Target, the mRNA interferase MazF from Actinomycetes: MRGDIYELKSSPGAKGHEQRGPRFAVILQSDALLTSTVIAAPTSTSARAAGHRPEIRIGEERTRVLVEQVQAIDPEKCFGPLAGRLNRSEMEEIDDALKRVLGLSAPW

Starting antibody Fv, numbered sequentially along each chain: VH: EVQLVESGAEVKKPGSSVKVSCKASGYTFGDYTIHWVRQAPGQGLEWMGGIITRLGTPYYAQKFQGRVTITADESTSTAYMELSSLRSEDTAVYYCARTELQQGYHFDVWGQGTTVTVSS VL: QSALTQPASVSGSLGQSVTISCTGTSSDVGRLVGVSWYQQHPGKAPNLMIYEDTRASGVSNRFSGSKSGNTASLTISGLQAEDEADYYCSSRVSFYTFVFGGGTKLTVL

The two are predicted to dock like this:
């Protein structure tokens, strides 16, 4: 569950070129949490590199996980086939990015 | 020693239900999911469903949705599979097996199997 | 048929190598996520041999697993009489769900 990578279904009625090629989402939600939606982050091959955008590999394709775009996603409406799973190193980078994006490493 | 020990063989009539137990020992039960896999005589393995034991959350193969109920009791480290509306084609050996909750996608320990025979 | 296709049988002579294939035939399993291999002797429960490209504890280094595209392979080198068994692949489908291949009977000649 956590660390799974799913293909995202295409957006209906997309105009222009912004919905080119397949996109993916990475499951970030705890396996201990049962919900109708799941917390996930999308991927992009065209996004600018950033420390909070770890690079991952899906088959032979390299992509970046947009951790700052973490959101609740309805898997029945939005997910296509299971496409892969994060390895240990990728998961650790994603965890570090989540801490930075959510401000969990700072005193509050 | 890690073990999954299943309940004994069952003989059932068509239309009835069967409930098979799977008692785990030698590990932290809540750190693993428990799955049920059956094998009809002379046939291959067929995944039926599984359960997140810590949460009691079951997942079912579409073929068995509505006929199978999988439960777990963390206090006794035991999982259960109940199959209802039995037919002769449900005659099989029923295995339980475990996989690690977070890092595993493989069935590393199996029960010995429970033979269920459905006949008039 | 299963969404994972295996040959019904494979044979080899003592000391030879054999390869058993497992091909994902649908979009749900075509990427072969979380592939595992199981050996089953008659009357016994299945036994985990390989998960991804890792050997399970206690499994001989004669067994190896690989994947290319939509096909996973189990290779058994230096065939021995005790290798005669049924072999199953499995793959994940989604959210803690799985499928098995139809199985391959290995005969050692």
């Amino acid at each position: 569950m956590r660390g799974d990578i799913y293909e995202l279904k295409s957006s209906p009625g997309a105009k222009g070129h912004e919905q080119r090629g397949p996109r993916f989402a990475v499951i970030l939600q705890s396996d201990a949490l049962l919900t109708s939606t799941v917390i996930a982050a999308p991927t992009s091959t065209s996004a600018r590199a950033a420390g909070h955008r770890p690079e991952i590999r899906i088959g032979e394709e390299r992509t970046r996980v947009l951790v700052e775009q973490v959101q609740a996603i309805d898997p029945e409406k939005c997910f296509g086939p299971l496409a892969g799973r994060l390895n240990r190193s990728e998961m650790e980078e994603i965890d570090d990015a989540l801490k930075r994006v959510l401000g969990l490493s700072a005193p509050w | 020693e890690v073990q999954l020990v299943e309940s004994g063989a069952e003989v059932k009539k068509p239309g009835s239900s069967v409930k098979v137990s799977c008692k785990a020992s030698g590990y932290t039960f809540g750190d693993y999911t428990i799955h049920w896999v059956r094998q009809a005589p002379g046939q291959g393995l067929e995944w039926m469903g599984g359960i997140i034991t810590r949460l009691g959350t079951p997942y079912y193969a579409q073929k068995f949705q509505g006929r199978v109920t999988i439960t777990a009791d963390e206090s006794t480290s035991t999982a259960y599979m109940e199959l209802s509306s039995l037919r002769s084609e449900d005659t099989a050996v029923y295995y339980c097996a475990r996989t690690e909750l977070q890092q595993g996608y493989h069935f590393d320990v199996w029960g010995q199997g429970t033979t269920v025979t459905v006949s008039s | 048929q299963s969404a994972l296709t295996q040959p019904a049988s494979v044979s080899g002579s003592l000391g030879q190598s054999v390869t058993i294939s497992c091909t994902g035939t649908s979009s749900d399993v075509g990427r072969l996520v979380g592939v595992s291999w199981y050996q089953q002797h008659p009357g016994k429960a299945p036994n985990l041999m390989i998960y991804e490209d890792t050997r399970a504890s206690g499994v001989s280094n004669r067994f190896s697993g690989s994947k290319s595209g939509n096909t996973a392979s189990l290779t058994i080198s230096g065939l021995q009489a005790e290798d005669e068994a049924d072999y199953y692949c499995s793959s994940r489908v989604s959210f803690y769900t799985f499928v098995f291949g139809g199985g391959t009977k290995l005969t050692v000649l």

All structures and binding changes were computational predictions rather than laboratory measurements.

## Trial 1

Heavy T57W replaced a CDR-H2 threonine that rested against target Leu34. In this variant, the predicted interaction with MazF was weakened. No reliable pose emerged, although the indole may have been too bulky for the site.

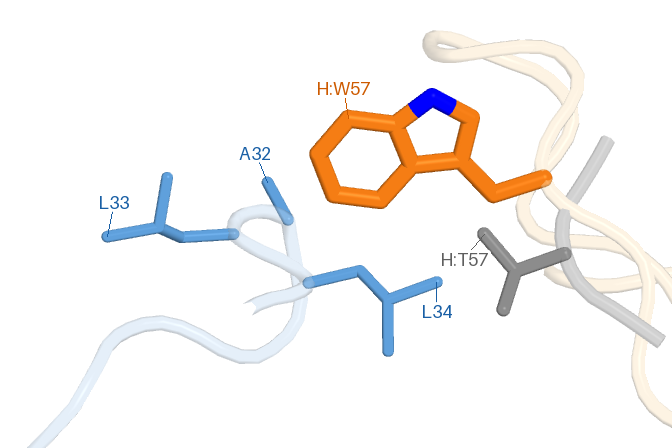
Heavy T57W, with the old side chain in gray, the new one in orange and target Ala32, Leu33 and Leu34 in blue. Dashes in these pictures mark polar contacts in a single prediction; some don't hold up in repeat predictions, and the text doesn't count them.

## Trial 2

Heavy Y105W/light V33W altered a CDR-H3 tyrosine hydrogen-bonded to target Asp4 and Arg85, and a CDR-L1 valine lying against target Leu82, Ala83 and Gly84. After these substitutions, the antibody was predicted to bind far more loosely. Its placement was uncertain, and either tryptophan could have crowded the target's strands.

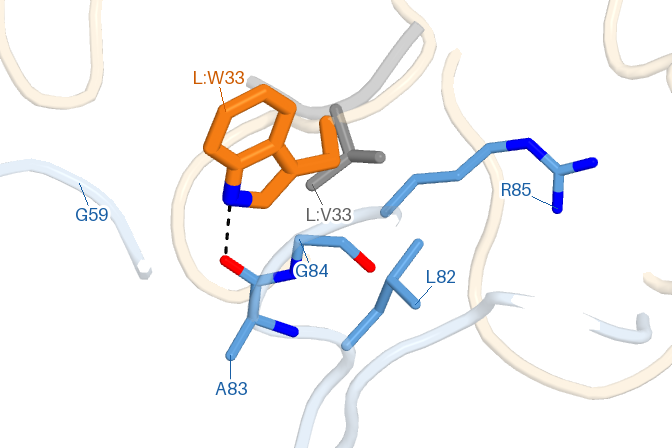
Light V33W with target Leu82, Ala83, Gly84 and Arg85.

## Trial 3

Light R92F/Y96M changed two CDR-L3 residues. Arg92 had formed a salt bridge with target Asp4 and contacted Leu82, while Tyr96 had met target Met1 and hydrogen-bonded to Asp31. For this variant, predicted affinity fell sharply relative to the working design, still the starting Fv. No dependable pose was obtained, but losing both polar groups may have contributed.

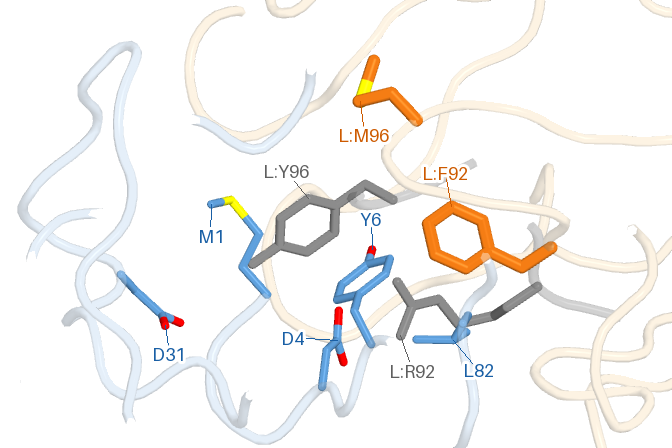
Light R92F/Y96M with target Met1, Asp4, Asp31 and Leu82.

## Trial 4

Light R31M/S94I replaced an arginine that paired with target Glu7 and contacted Ala83, and a serine that grazed target Tyr6. In this variant, the modelled interaction was greatly weakened. The geometry was unresolved, though uncharged methionine could not have kept the salt bridge.

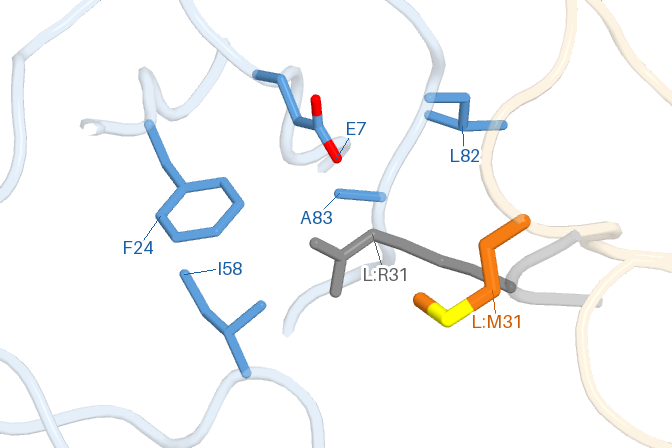
Light R31M with target Glu7, Phe24 and Ala83.

## Trial 5

Light V93Y/F95I changed a valine that brushed target Leu82 and a phenylalanine nestled among target Tyr6, Val38, Pro75 and Phe79, with a backbone hydrogen bond to Tyr6. Afterwards, much looser binding was predicted. The antibody could not be placed reliably, and isoleucine may have filled that hydrophobic pocket poorly.

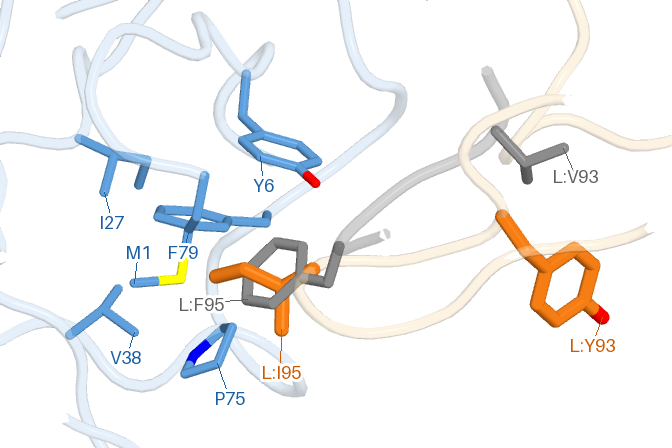
Light V93Y/F95I with target Tyr6, Val38, Pro75 and Phe79.

## Trial 6

Light S27L/V93L replaced residues in marginal contact with target Pro81 and Leu82, respectively. Predicted affinity fell relative to the working design. Light Leu27 found no stable partner, light Leu93 formed a backbone hydrogen bond with target Leu82, and heavy Leu55 reached target Leu34. These gains did not explain the decline.

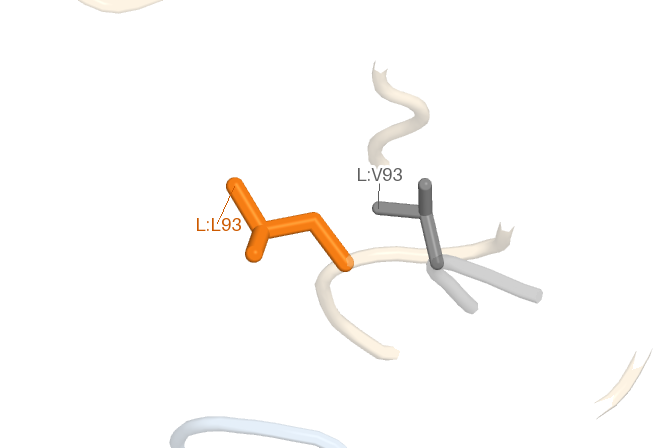
Light V93L, with no target residue near enough to be drawn.

## Trial 7

Heavy Y59I/light D28Y changed a tyrosine without persistent target contacts and an aspartate that skimmed target Pro81. In this variant, the predicted interaction was much weaker. No trustworthy pose resulted, and the sparse original contacts offered no explanation.

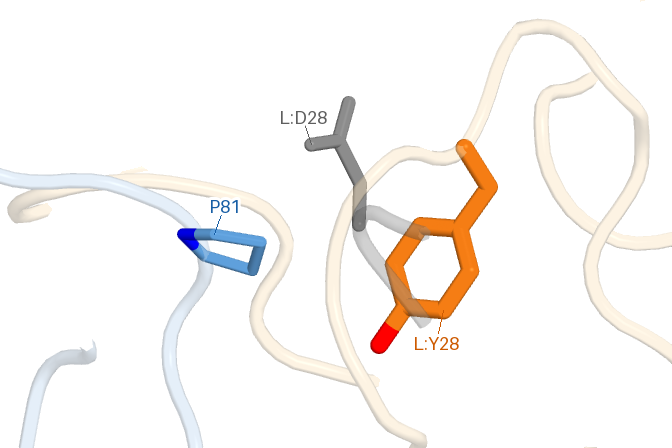
Light D28Y with target Pro81.

## Trial 8

Heavy L101E/Y105W replaced the CDR-H3 leucine lying against target Asp31 and the tyrosine bonded to target Asp4 and Arg85. After these substitutions, the antibody was expected to bind more loosely. The pose was uncertain, but target Asp31 could have repelled the new glutamate.

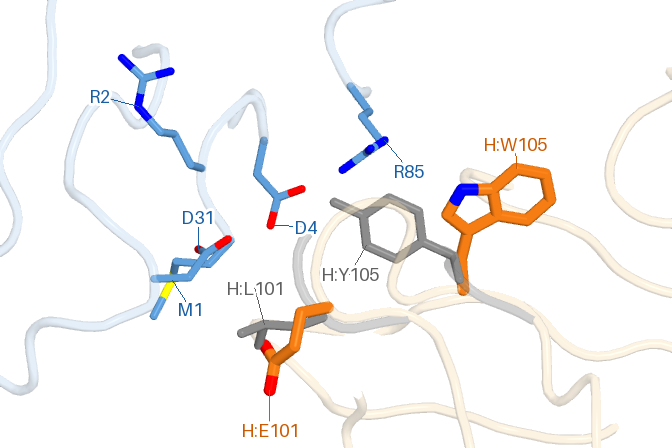
Heavy L101E/Y105W laid onto the earlier design's pose, with target Asp4, Asp31 and Arg85.

## Trial 9

Heavy Y105H/light F95L changed the same tyrosine and the phenylalanine in the pocket beside target Tyr6. For this variant, computed affinity fell. Heavy His105 held target Arg85 but lost Asp4, while light Leu95 held target Tyr6 but lost Val38, Pro75 and Phe79. The shorter reach of either side chain may have been responsible.

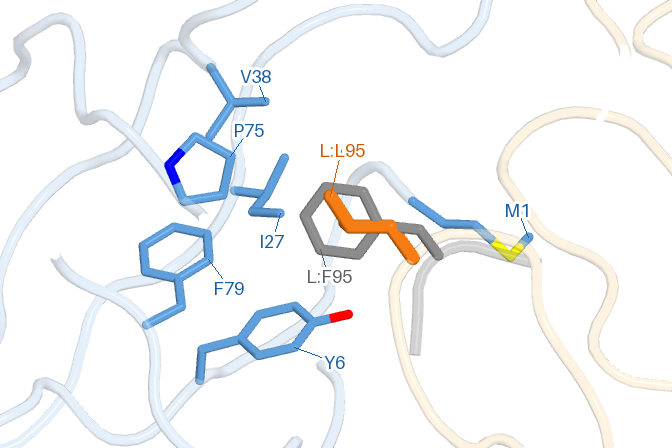
Light F95L with target Tyr6, Val38, Pro75 and Phe79.

## Trial 10

Heavy T57K/light L32G replaced the threonine on target Leu34 and a leucine with no consistent target contact. The predicted interaction was preserved, and the substitutions were not carried forward. In a shifted pose, heavy Lys57 formed a salt bridge with target Glu76, light Gly32 grazed target Leu82, and heavy Ile52, Arg54 and Leu55 gathered around target Leu34. Lost heavy-chain contacts with target Asp31, Ala32 and Arg85 may have offset these gains.

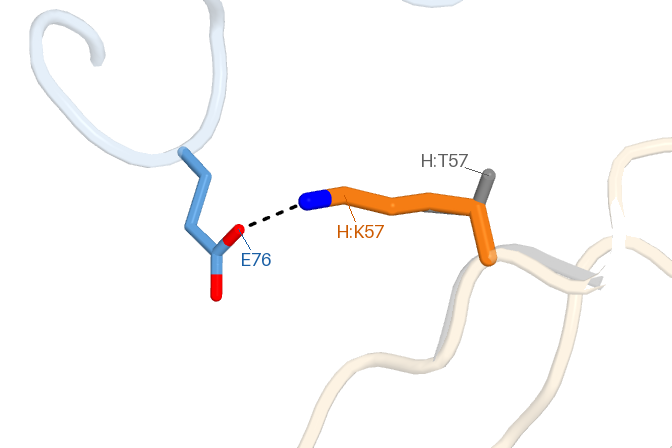
Heavy T57K with target Glu76, the old binder laid onto the new pose.

## Trial 11

Light V33L/Y96F changed the valine against target Leu82 to Gly84 and the tyrosine contacting target Met1 and Asp31. Afterwards, looser binding was predicted. The new contacts could not be assigned, but phenylalanine lacked a hydroxyl to offer target Asp31, and leucine may have fitted less snugly than valine.

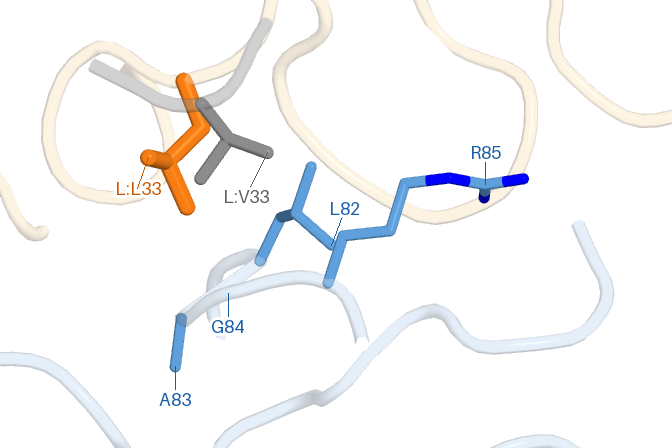
Light V33L with target Leu82, Ala83, Gly84 and Arg85.

## Trial 12

Heavy Y105N/light D28L replaced the tyrosine bonded to target Asp4 and Arg85 and the aspartate near target Pro81. Predicted affinity stayed level, and the working design was kept. Heavy Asn105 only brushed target Met1 and Arg85, as light Leu28 did target Glu7 and Phe24. The pose shifted, rearranging heavy-chain contacts around target Asp31 and Leu34, which perhaps compensated for the tyrosine.

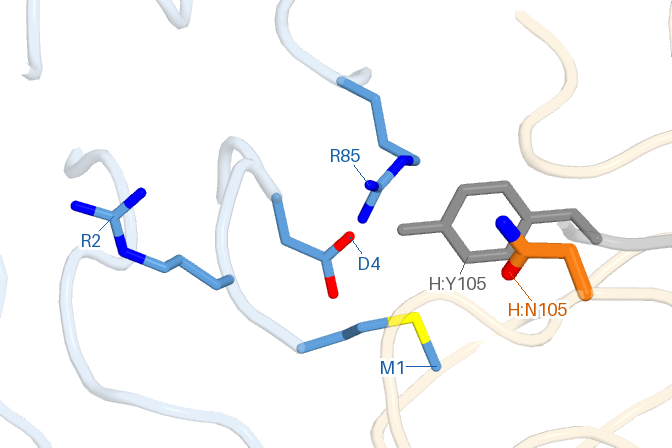
Heavy Y105N with target Met1, Asp4 and Arg85.

## Trial 13

Heavy L55F/light F95L changed a CDR-H2 leucine against target Ala32 and the phenylalanine in the target's Tyr6 pocket. In this variant, the modelled interaction was severely weakened. No pose was dependable, although leucine may again have underfilled the pocket.

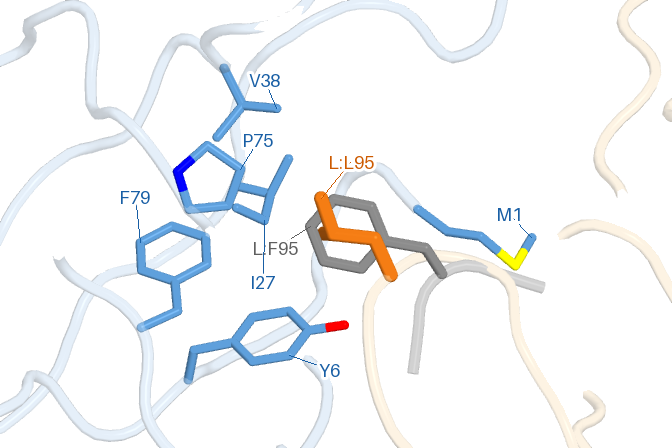
Light F95L with target Tyr6, Val38, Pro75 and Phe79.

## Trial 14

Light R92K/Y96N replaced the arginine contacting target Asp4 and Leu82 and the tyrosine contacting target Met1 and Asp31. After these substitutions, the antibody was predicted to bind more tightly and became the working design. Light Lys92 retained only target Leu82, and light Asn96 had no stable partner. The benefit may have come from a shift in pose, which paired light Glu52 with target Arg85 and set heavy Arg54 and Leu101 against target Leu34. Heavy Leu55, Thr57 and Leu101 left their former partners.

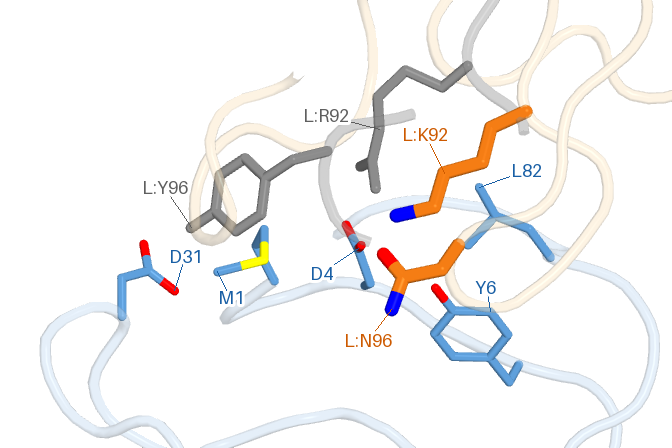
Light R92K/Y96N with target Met1, Asp4, Asp31 and Leu82.

## Trial 15

Light K92R restored arginine where lysine had rested on target Leu82. Predicted affinity fell relative to the new working design, so lysine was retained. Arginine kept that contact, regained the salt bridge with target Asp4 and hydrogen-bonded to target Tyr6. These added contacts did not account for the preference for lysine.

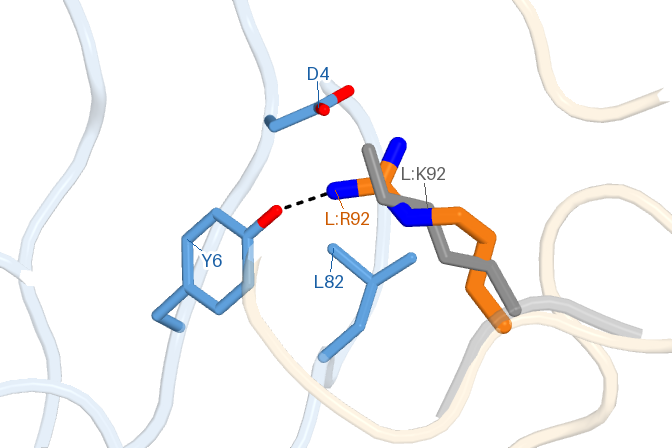
Light K92R with target Asp4, Tyr6 and Leu82.

## Trial 16

Heavy T57K, this time alone, replaced a threonine that no longer had a steady partner on the target. In this variant, the predicted interaction was strengthened, and the substitution was carried forward. Lysine lay against target Glu76 and formed a salt bridge with it, while light Phe95 also reached target Ile27. A long, positively charged side chain probably suited this acidic helix residue.

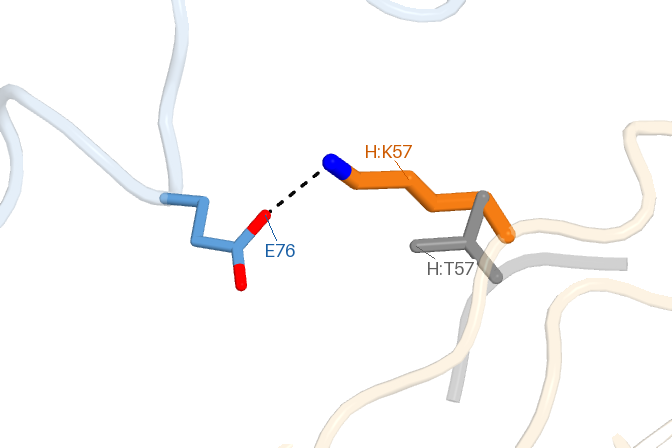
Heavy T57K with target Glu76.

## Trial 17

Heavy Y59R/Q103H changed a tyrosine that now grazed target Pro75 and Glu76 and a glutamine resting on target Met1. Afterwards, far looser binding was predicted, and neither substitution was kept. Heavy Arg59 leaned on target Glu76, but heavy His103 only skimmed target Met1 and Asp31. Heavy Tyr105 also lost target Met1, which met light Phe95 instead. Poorer CDR-H3 packing may have contributed.

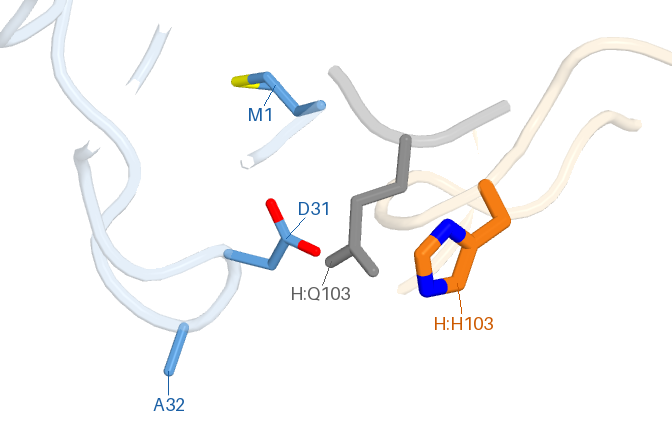
Heavy Q103H with target Met1, Asp31 and Ala32.

## Trial 18

Heavy E100Y/light N96Y replaced two residues lacking stable target contacts. For this variant, predicted affinity rose sharply, and both substitutions were kept. The restored light Tyr96 lay against target Pro75 and Glu76, rather than its original partners. Heavy Tyr100 only grazed target Asp31, while heavy Leu101 and Tyr105 gained packing against target Ala32 and Asp4, respectively, and a few other contacts lapsed. Either the new aromatic packing or the removal of a negative charge near target Asp31 could have helped.

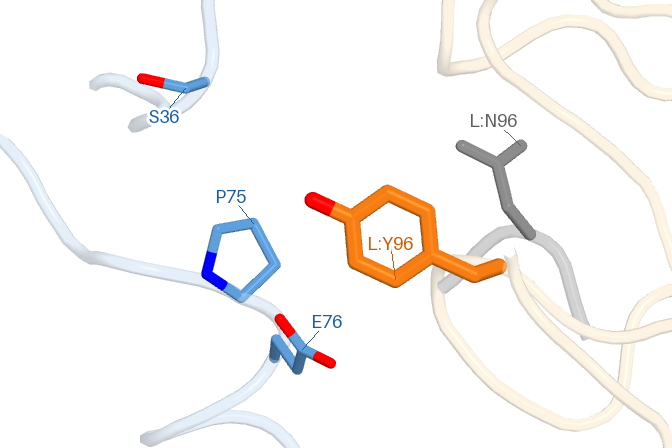
Light N96Y with target Ser36, Pro75 and Glu76.

## Final design and predicted preferences

The trial 18 variant ranked highest and was predicted to bind far better than the start, from which it differed by heavy T57K/E100Y and light R92K.

Final sequence: VH: EVQLVESGAEVKKPGSSVKVSCKASGYTFGDYTIHWVRQAPGQGLEWMGGIITRLGKPYYAQKFQGRVTITADESTSTAYMELSSLRSEDTAVYYCARTYLQQGYHFDVWGQGTTVTVSS VL: QSALTQPASVSGSLGQSVTISCTGTSSDVGRLVGVSWYQQHPGKAPNLMIYEDTRASGVSNRFSGSKSGNTASLTISGLQAEDEADYYCSSKVSFYTFVFGGGTKLTVL

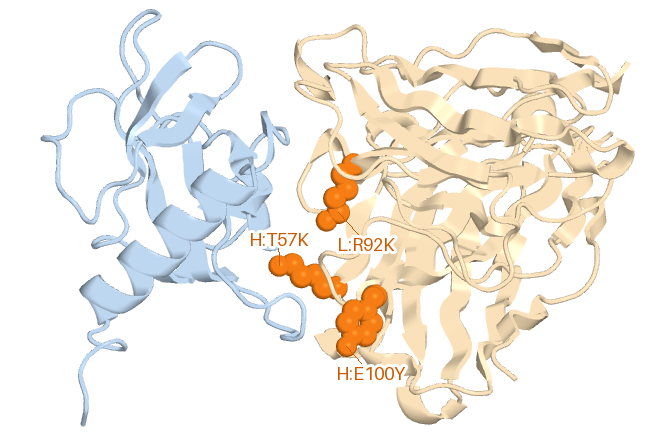
The final complex, with MazF in pale blue, the antibody in pale orange and side chains differing from the start as orange spheres.

The predictions favored hydrophobic packing flanked by salt bridges. In the confidently modelled final interface, light Phe95 filled the pocket of target Tyr6, Val38, Pro75 and Phe79, with aromatic light Tyr96 alongside. Heavy Arg54, Leu55, Leu101 and Gln102 surrounded target Leu34, and the amides of heavy Gln102 and Gln103 bonded to that loop's backbone. Compact light Val33 lay against target Leu82, Gly84 and Arg85, while heavy Tyr105 hydrogen-bonded to target Asp4. Heavy Lys57 and light Glu52 complemented the charges of target Glu76 and Arg85, respectively, although at light 92 lysine was preferred to a salt-bridging arginine.

The predictions disfavored tryptophan at heavy 57. Aliphatic residues at light 95, larger residues at light 33 or 93, tryptophan at heavy 105 and glutamate at heavy 101 also appeared best avoided, though each was tested only alongside another substitution.